Mutating a minibinder against a plasmid maintenance killer protein

The target was a plasmid maintenance system killer protein from Pseudomonadota, with the sequence: MIVSFADPETELIWSGRRSRKLPSDIQGVALRKLRLLNQARVLGDLRVPPGNRLEALRADRQGQHSIRINDQWRICFVWDDRGPINVEIVDYHG

Its binding site lay mainly along a helical stretch from S24 to Q39, where the basic residues R32, K33 and R35 sat among the hydrophobic V29, L31 and L36. One adjoining loop contributed G16, R17 and R18, and another contributed V48 through N52.

The binder was a helical protein of 63 residues, which began as: MTPMEKLRAKGSKATNQDYDDALFEIDEFLTVAQLVELSEIEGDDKAFGAYVAELVREWEASQ

Predicted starting complex, target first:
Amino acid sequence: MIVSFADPETELIWSGRRSRKLPSDIQGVALRKLRLLNQARVLGDLRVPPGNRLEALRADRQGQHSIRINDQWRICFVWDDRGPINVEIVDYHG
Amino acid sequence: MTPMEKLRAKGSKATNQDYDDALFEIDEFLTVAQLVELSEIEGDDKAFGAYVAELVREWEASQ
Repeated sequence: MIVSFADPETELIWSGRRSRKLPSDIQGVALRKLRLLNQARVLGDLRVPPGNRLEALRADRQGQHSIRINDQWRICFVWDDRGPINVEIVDYHG
Repeated sequence: MTPMEKLRAKGSKATNQDYDDALFEIDEFLTVAQLVELSEIEGDDKAFGAYVAELVREWEASQ
């Protein structure tokens, strides 16, 4: 179960509301990915579906993981014993 | 016009955005299995649209 958000726009989408700051075309996918994240019991649950591209991040995001929204956007989080913390939708250009 | 009404009016001309808008309205009623399936077929516009239409019909029937 999601424990915390690092970003108010992510929290807004989680609450079922549209963000005016994020692209409208990612918000449906983002919400569905957040629902999957909330239901994961262990980190490995997020390998399904494989399109999540579950990844342990490096360098300035060491200790975080991400799942894919599309080629540009990801959901980043820290996996804690209680569940995902510091969940945020990130412009991951590259 | 609501996302559901727009989706019905467009029929075969509906875009993935139109389907996502409809799903956003019913997202809290989707199961984990449905969420996984939606993600797996997201790149197949025909399959995605057909499945979303099915989910919307099921949701409407439950209202």

Each candidate was made by mutating the template, meaning the best design up to that point, and was compared with it. All structures and all effects of mutations were computed predictions, not measurements.

The first candidate, W59Y, was predicted to be a neutral change. Position 59 lay in helix 4 of the binder, where neither tryptophan nor tyrosine kept up any contact with the target. The template was left as it was.

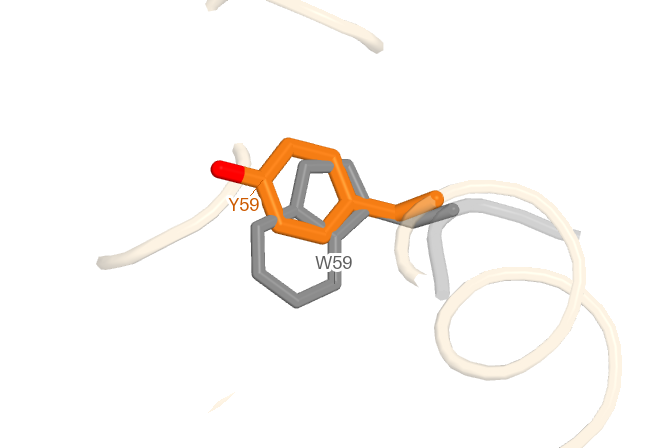
W59Y is shown with the old side chain in gray and the new one in orange; target residues, blue in close-ups, are too distant to appear here. The close-ups each come from a single predicted structure, whose polar contacts are dashed; only those that persist from model to model count as bonds in the text.

When S39D was made in helix 3, predicted binding rose sharply. The serine had formed a hydrogen bond to target K33, whereas the aspartate formed a salt bridge with that lysine and also rested against target P49. Pairing the lysine with a full negative charge probably explained the gain, which came even though binder E42 lost its contacts with target V29 and R32. This candidate became the template.

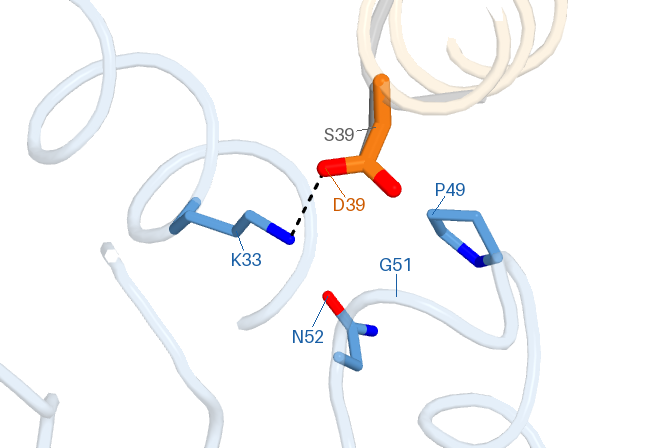
S39D is shown with target K33, P49, G51 and N52.

Carrying L23P/D39L, the binder was expected to be far weaker than the template. It could not be placed reliably on the target, so its new contacts were unknown. Proline might have distorted helix 2, where L23 had leaned on target R32, and leucine at 39 could not pair with the charge of target K33. The two effects could not be separated, and both mutations were dropped.

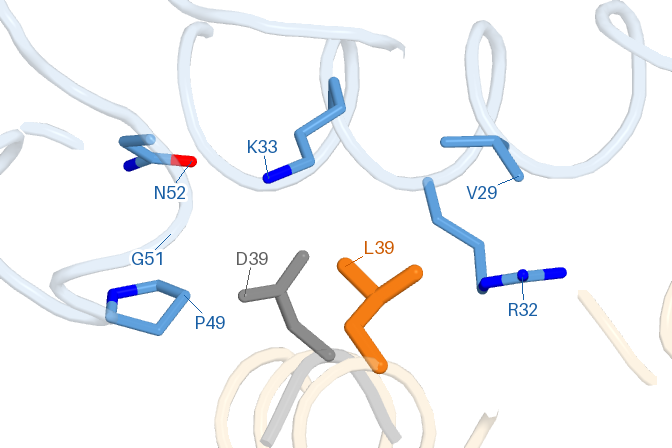
D39L, laid onto the template's pose, is shown with nearby target residues including R32, K33 and P49.

With V36N, the modelled interaction was undermined. The valine in helix 3 had nestled against target V48 and P49, while asparagine only grazed these residues and target L36. A polar amide was probably a poor partner for this nonpolar patch, and valine was retained.

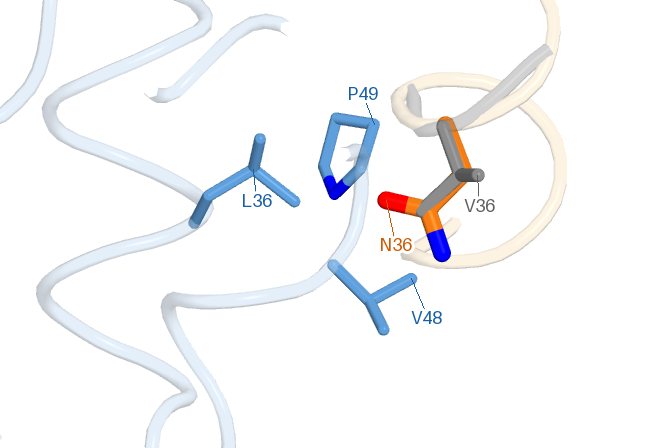
V36N is shown with target L36, V48 and P49.

Relative to the template, F24L was predicted to bind worse. The phenylalanine in helix 2 had spread across target G16, R17, R18, Q27 and L31, but leucine made only glancing contact with G16, R18 and L31. Binder D20 gained a contact with target G28, which apparently did not replace the broad surface of the ring. Phenylalanine stayed.

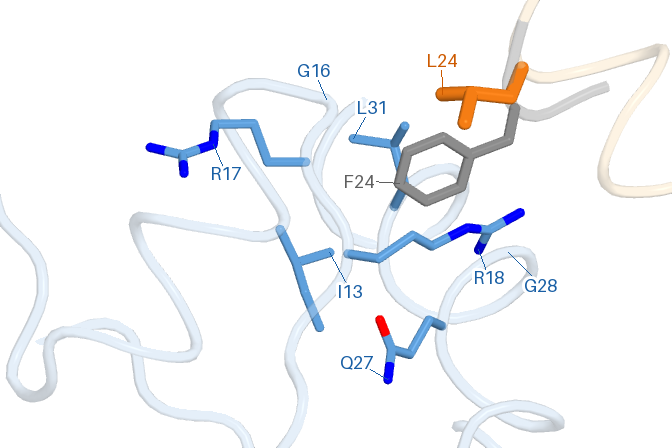
F24L is shown with target I13, G16, R17, R18, Q27, G28 and L31.

Given L23M, the binder was computed to engage the target much less readily. Leucine had lain against target R32, which methionine merely brushed, while binder L38 moved into contact with that arginine. The compact, branched leucine may have fitted better than a flexible chain, although the contacts hardly accounted for so large a loss. The mutation was discarded.

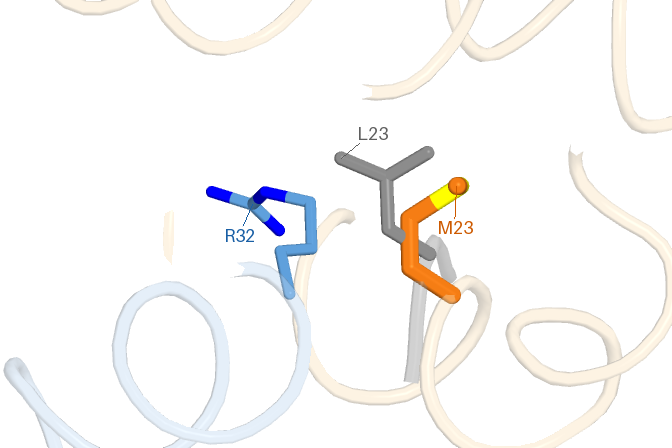
L23M is shown with target R32.

The next candidate, D21E/V36L, was predicted to be a much worse binder. D21 in helix 2 had formed a salt bridge with target R18, but the longer glutamate scarcely met it. Leucine at binder position 36 kept the contact with target P49 and exchanged target V48 for target L36. Each mutation preserved chemical character while adding a carbon, so either could have spoiled the fit. Neither was kept.

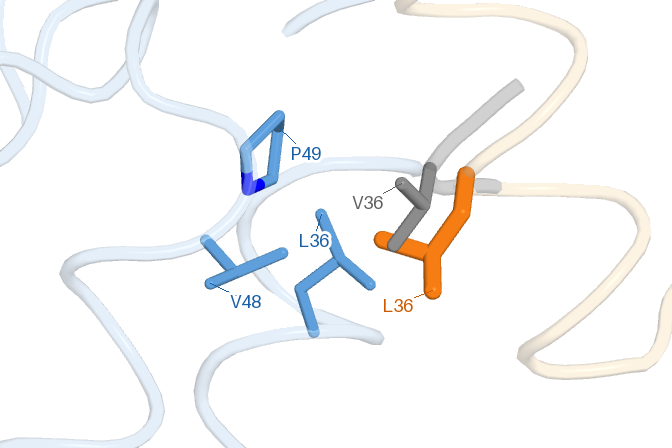
V36L is shown with target L36, V48 and P49.

When L35F was made in helix 3, predicted binding fell steeply. Leucine had sat against target R32 and L36, and phenylalanine reached target R35 as well. However, binder L23 lost contact with target R32, and binder V36 with target V48. The bulkier ring seemed to gain its own contact at its neighbors' expense, and leucine was retained.

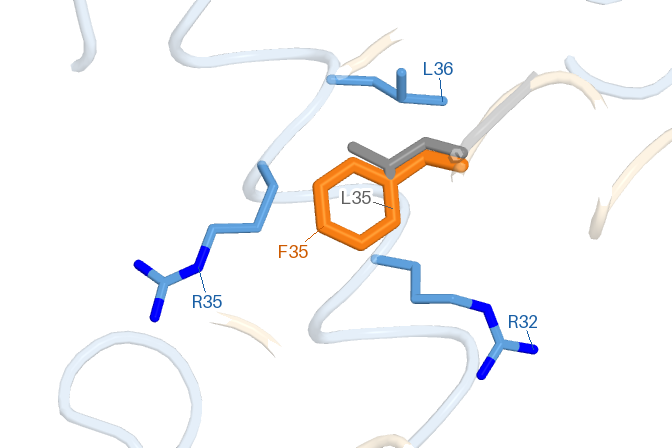
L35F is shown with target R32, R35 and L36.

Carrying L23Y, the binder was expected to be much weaker than the template. Tyrosine touched target L31 in addition to R32, and binder L38 and E42 picked up contacts with target R32 and V29, respectively. Meanwhile, binder D20 lost its salt bridge to target R32, and binder F24 lost touch with target R17. The large ring probably disturbed the surrounding interface, and it was not adopted.

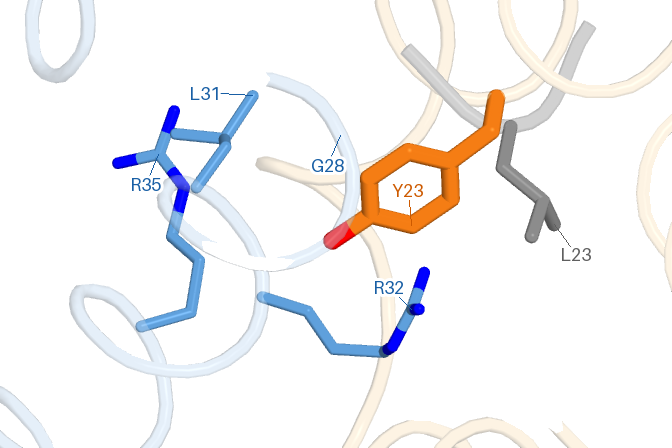
L23Y is shown with target G28, L31, R32 and R35.

With L38Q, the modelled interaction was severely undermined, and no dependable bound arrangement emerged. The leucine in helix 3 had only skimmed target R32, so direct contact did not explain the result. It may have supported the binder's own hydrophobic packing in a way that glutamine could not. The template was unchanged.

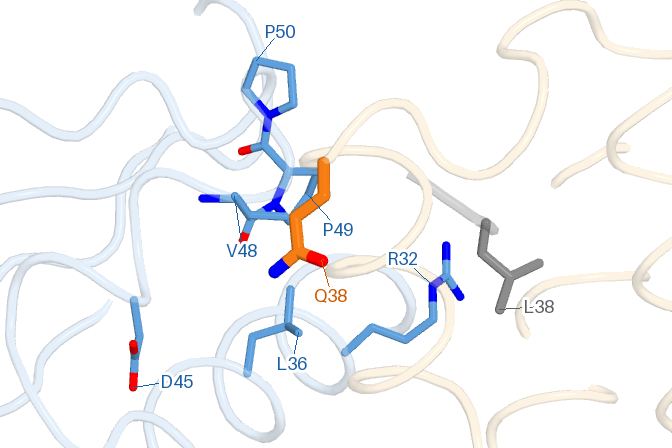
L38Q, laid onto the template's pose, is shown with nearby target residues including R32, L36, V48 and P49.

Compared with the template, V36F was predicted to bind worse. Phenylalanine kept the valine's contacts with target V48 and P49 and added target L36, so lost contact was not the cause. Together with the asparagine and leucine candidates, this suggested that the position suited a side chain both small and nonpolar. Valine again stayed.

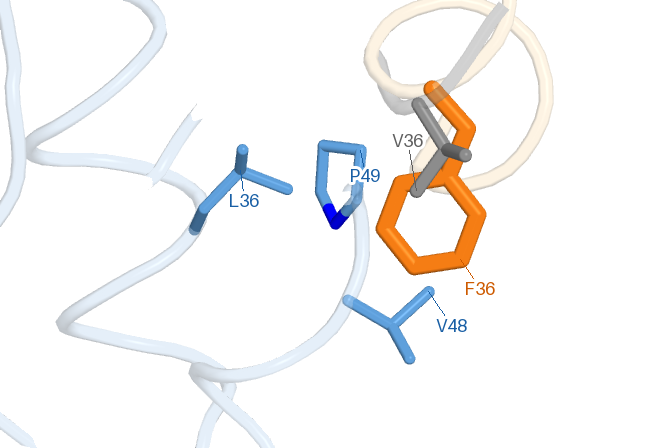
V36F is shown with target L36, V48 and P49.

Given M1K, the binder was computed to engage the target about as before. Neither methionine nor lysine at the binder's N terminus made lasting contact with the target, and the mutation was not carried forward.

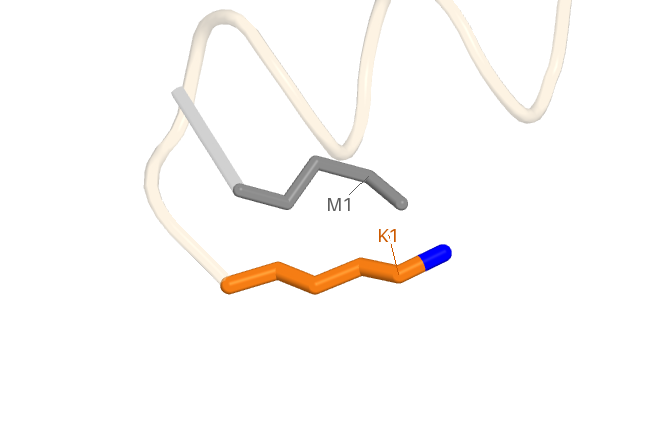
M1K is shown with no target residue near enough to be drawn.

The candidate D39W was predicted to be a far worse binder, and its position on the target could not be established. Tryptophan removed the carboxylate that had paired with target K33 and introduced a large ring where aspartate had met target P49. Lost charge, added bulk or both could have been responsible. Aspartate was retained.

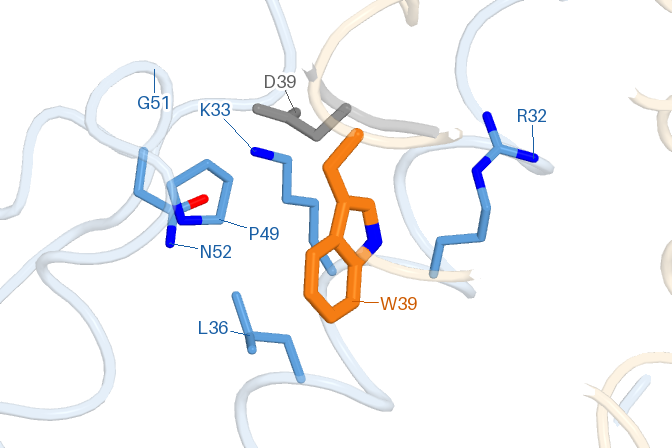
D39W is shown with target R32, K33, L36, P49, G51 and N52.

When D27N was made in helix 2, predicted binding went up. Aspartate had lain against target L31 and R35 and formed a salt bridge with the arginine. Asparagine kept both contacts without the salt bridge, so the contacts alone did not explain the gain. A neutral amide of similar size may have been easier to bury beside target L31 while still able to form hydrogen bonds. This candidate became the template, now carrying D27N/S39D.

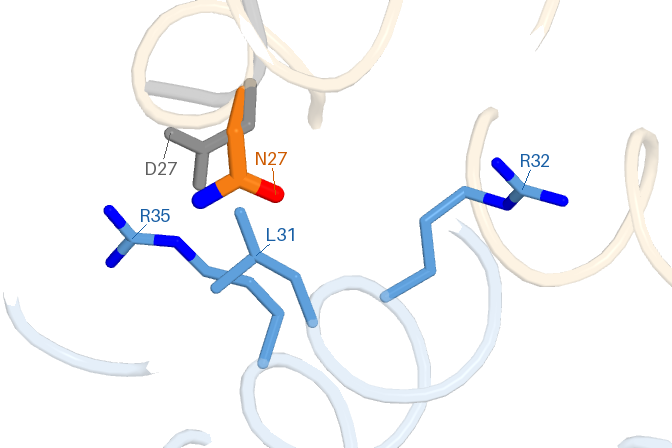
D27N is shown with target L31, R32 and R35.

Carrying D20N/D21W, the binder was expected to be stronger than the template. At binder position 20, a salt bridge to target R32 became a hydrogen bond. At position 21, the salt bridge to target R18 gave way to a ring lying across target R18, S24 and Q27. Binder F24 shifted its contact from target R18 to G28, and binder L23 lost contact with target R32. The comparison could not apportion the gain between the two mutations, and both entered the template.

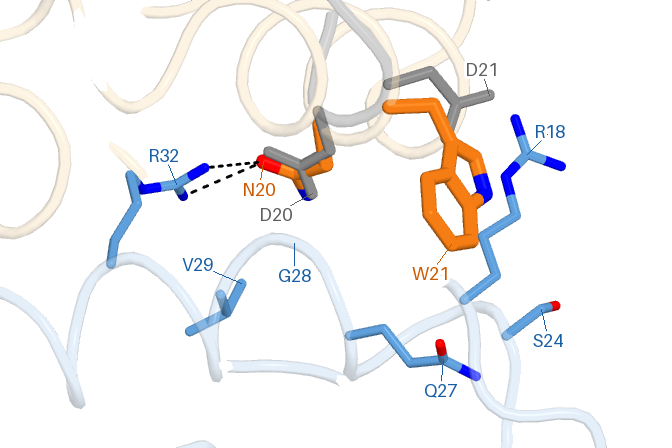
D20N/D21W is shown with target R18, S24, Q27, G28, V29 and R32.

With N20Q/W21D, the modelled interaction was essentially undisturbed. Glutamine preserved the hydrogen bond to target R32, aspartate restored the salt bridge to target R18, and binder F24 returned from target G28 to R18. Tryptophan was thus dispensable in this pairing, which suggested that a neutral amide at position 20 was the useful feature shared by the two designs. The template was kept.

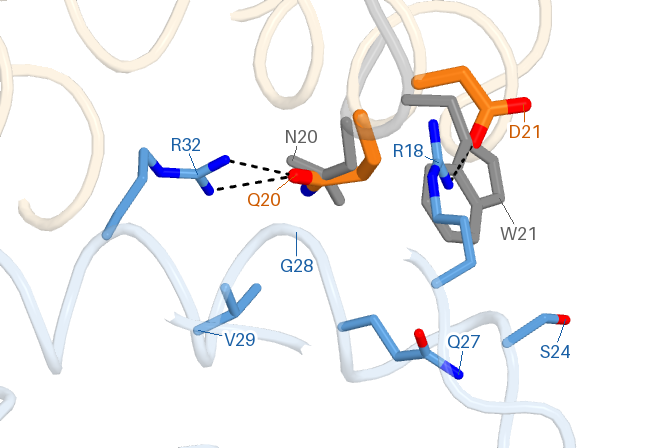
N20Q/W21D is shown with target R18, S24, Q27, G28, V29 and R32.

The best design overall carried D20N/D21W/D27N/S39D. It was predicted to bind far better than the starting design, with a confidently modelled interface, and its sequence was: MTPMEKLRAKGSKATNQDYNWALFEINEFLTVAQLVELDEIEGDDKAFGAYVAELVREWEASQ

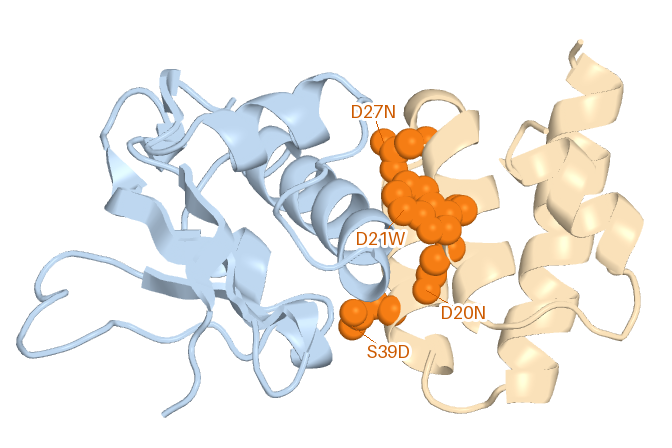
The final complex is shown with the target in pale blue, the binder in pale orange and the side chains that differ from the start as orange spheres.

In this design, binder helices 2 and 3 carried the interface. The predictions most clearly favored aspartate at binder position 39, opposite target K33. Yet the basic site did not call for acids throughout: neutral amides were favored at positions 20 and 27, where they formed hydrogen bonds to target R32 and R35. Position 21, facing target R18, accepted tryptophan or aspartate alongside an amide at 20. Binder Q17 and L30 added hydrogen bonds to target S24 and R35, respectively, the latter through the backbone, but neither was varied.

Around these polar contacts, the predictions favored closely fitted nonpolar side chains on the binder: an aromatic ring at 24, a small valine at 36, and leucines at 23, 35 and 38. They argued against shrinking 24, enlarging 35 or 36, replacing the leucine at 23, putting polar amides at 36 or 38, and exchanging the aspartate at 39 for a bulky hydrophobic residue.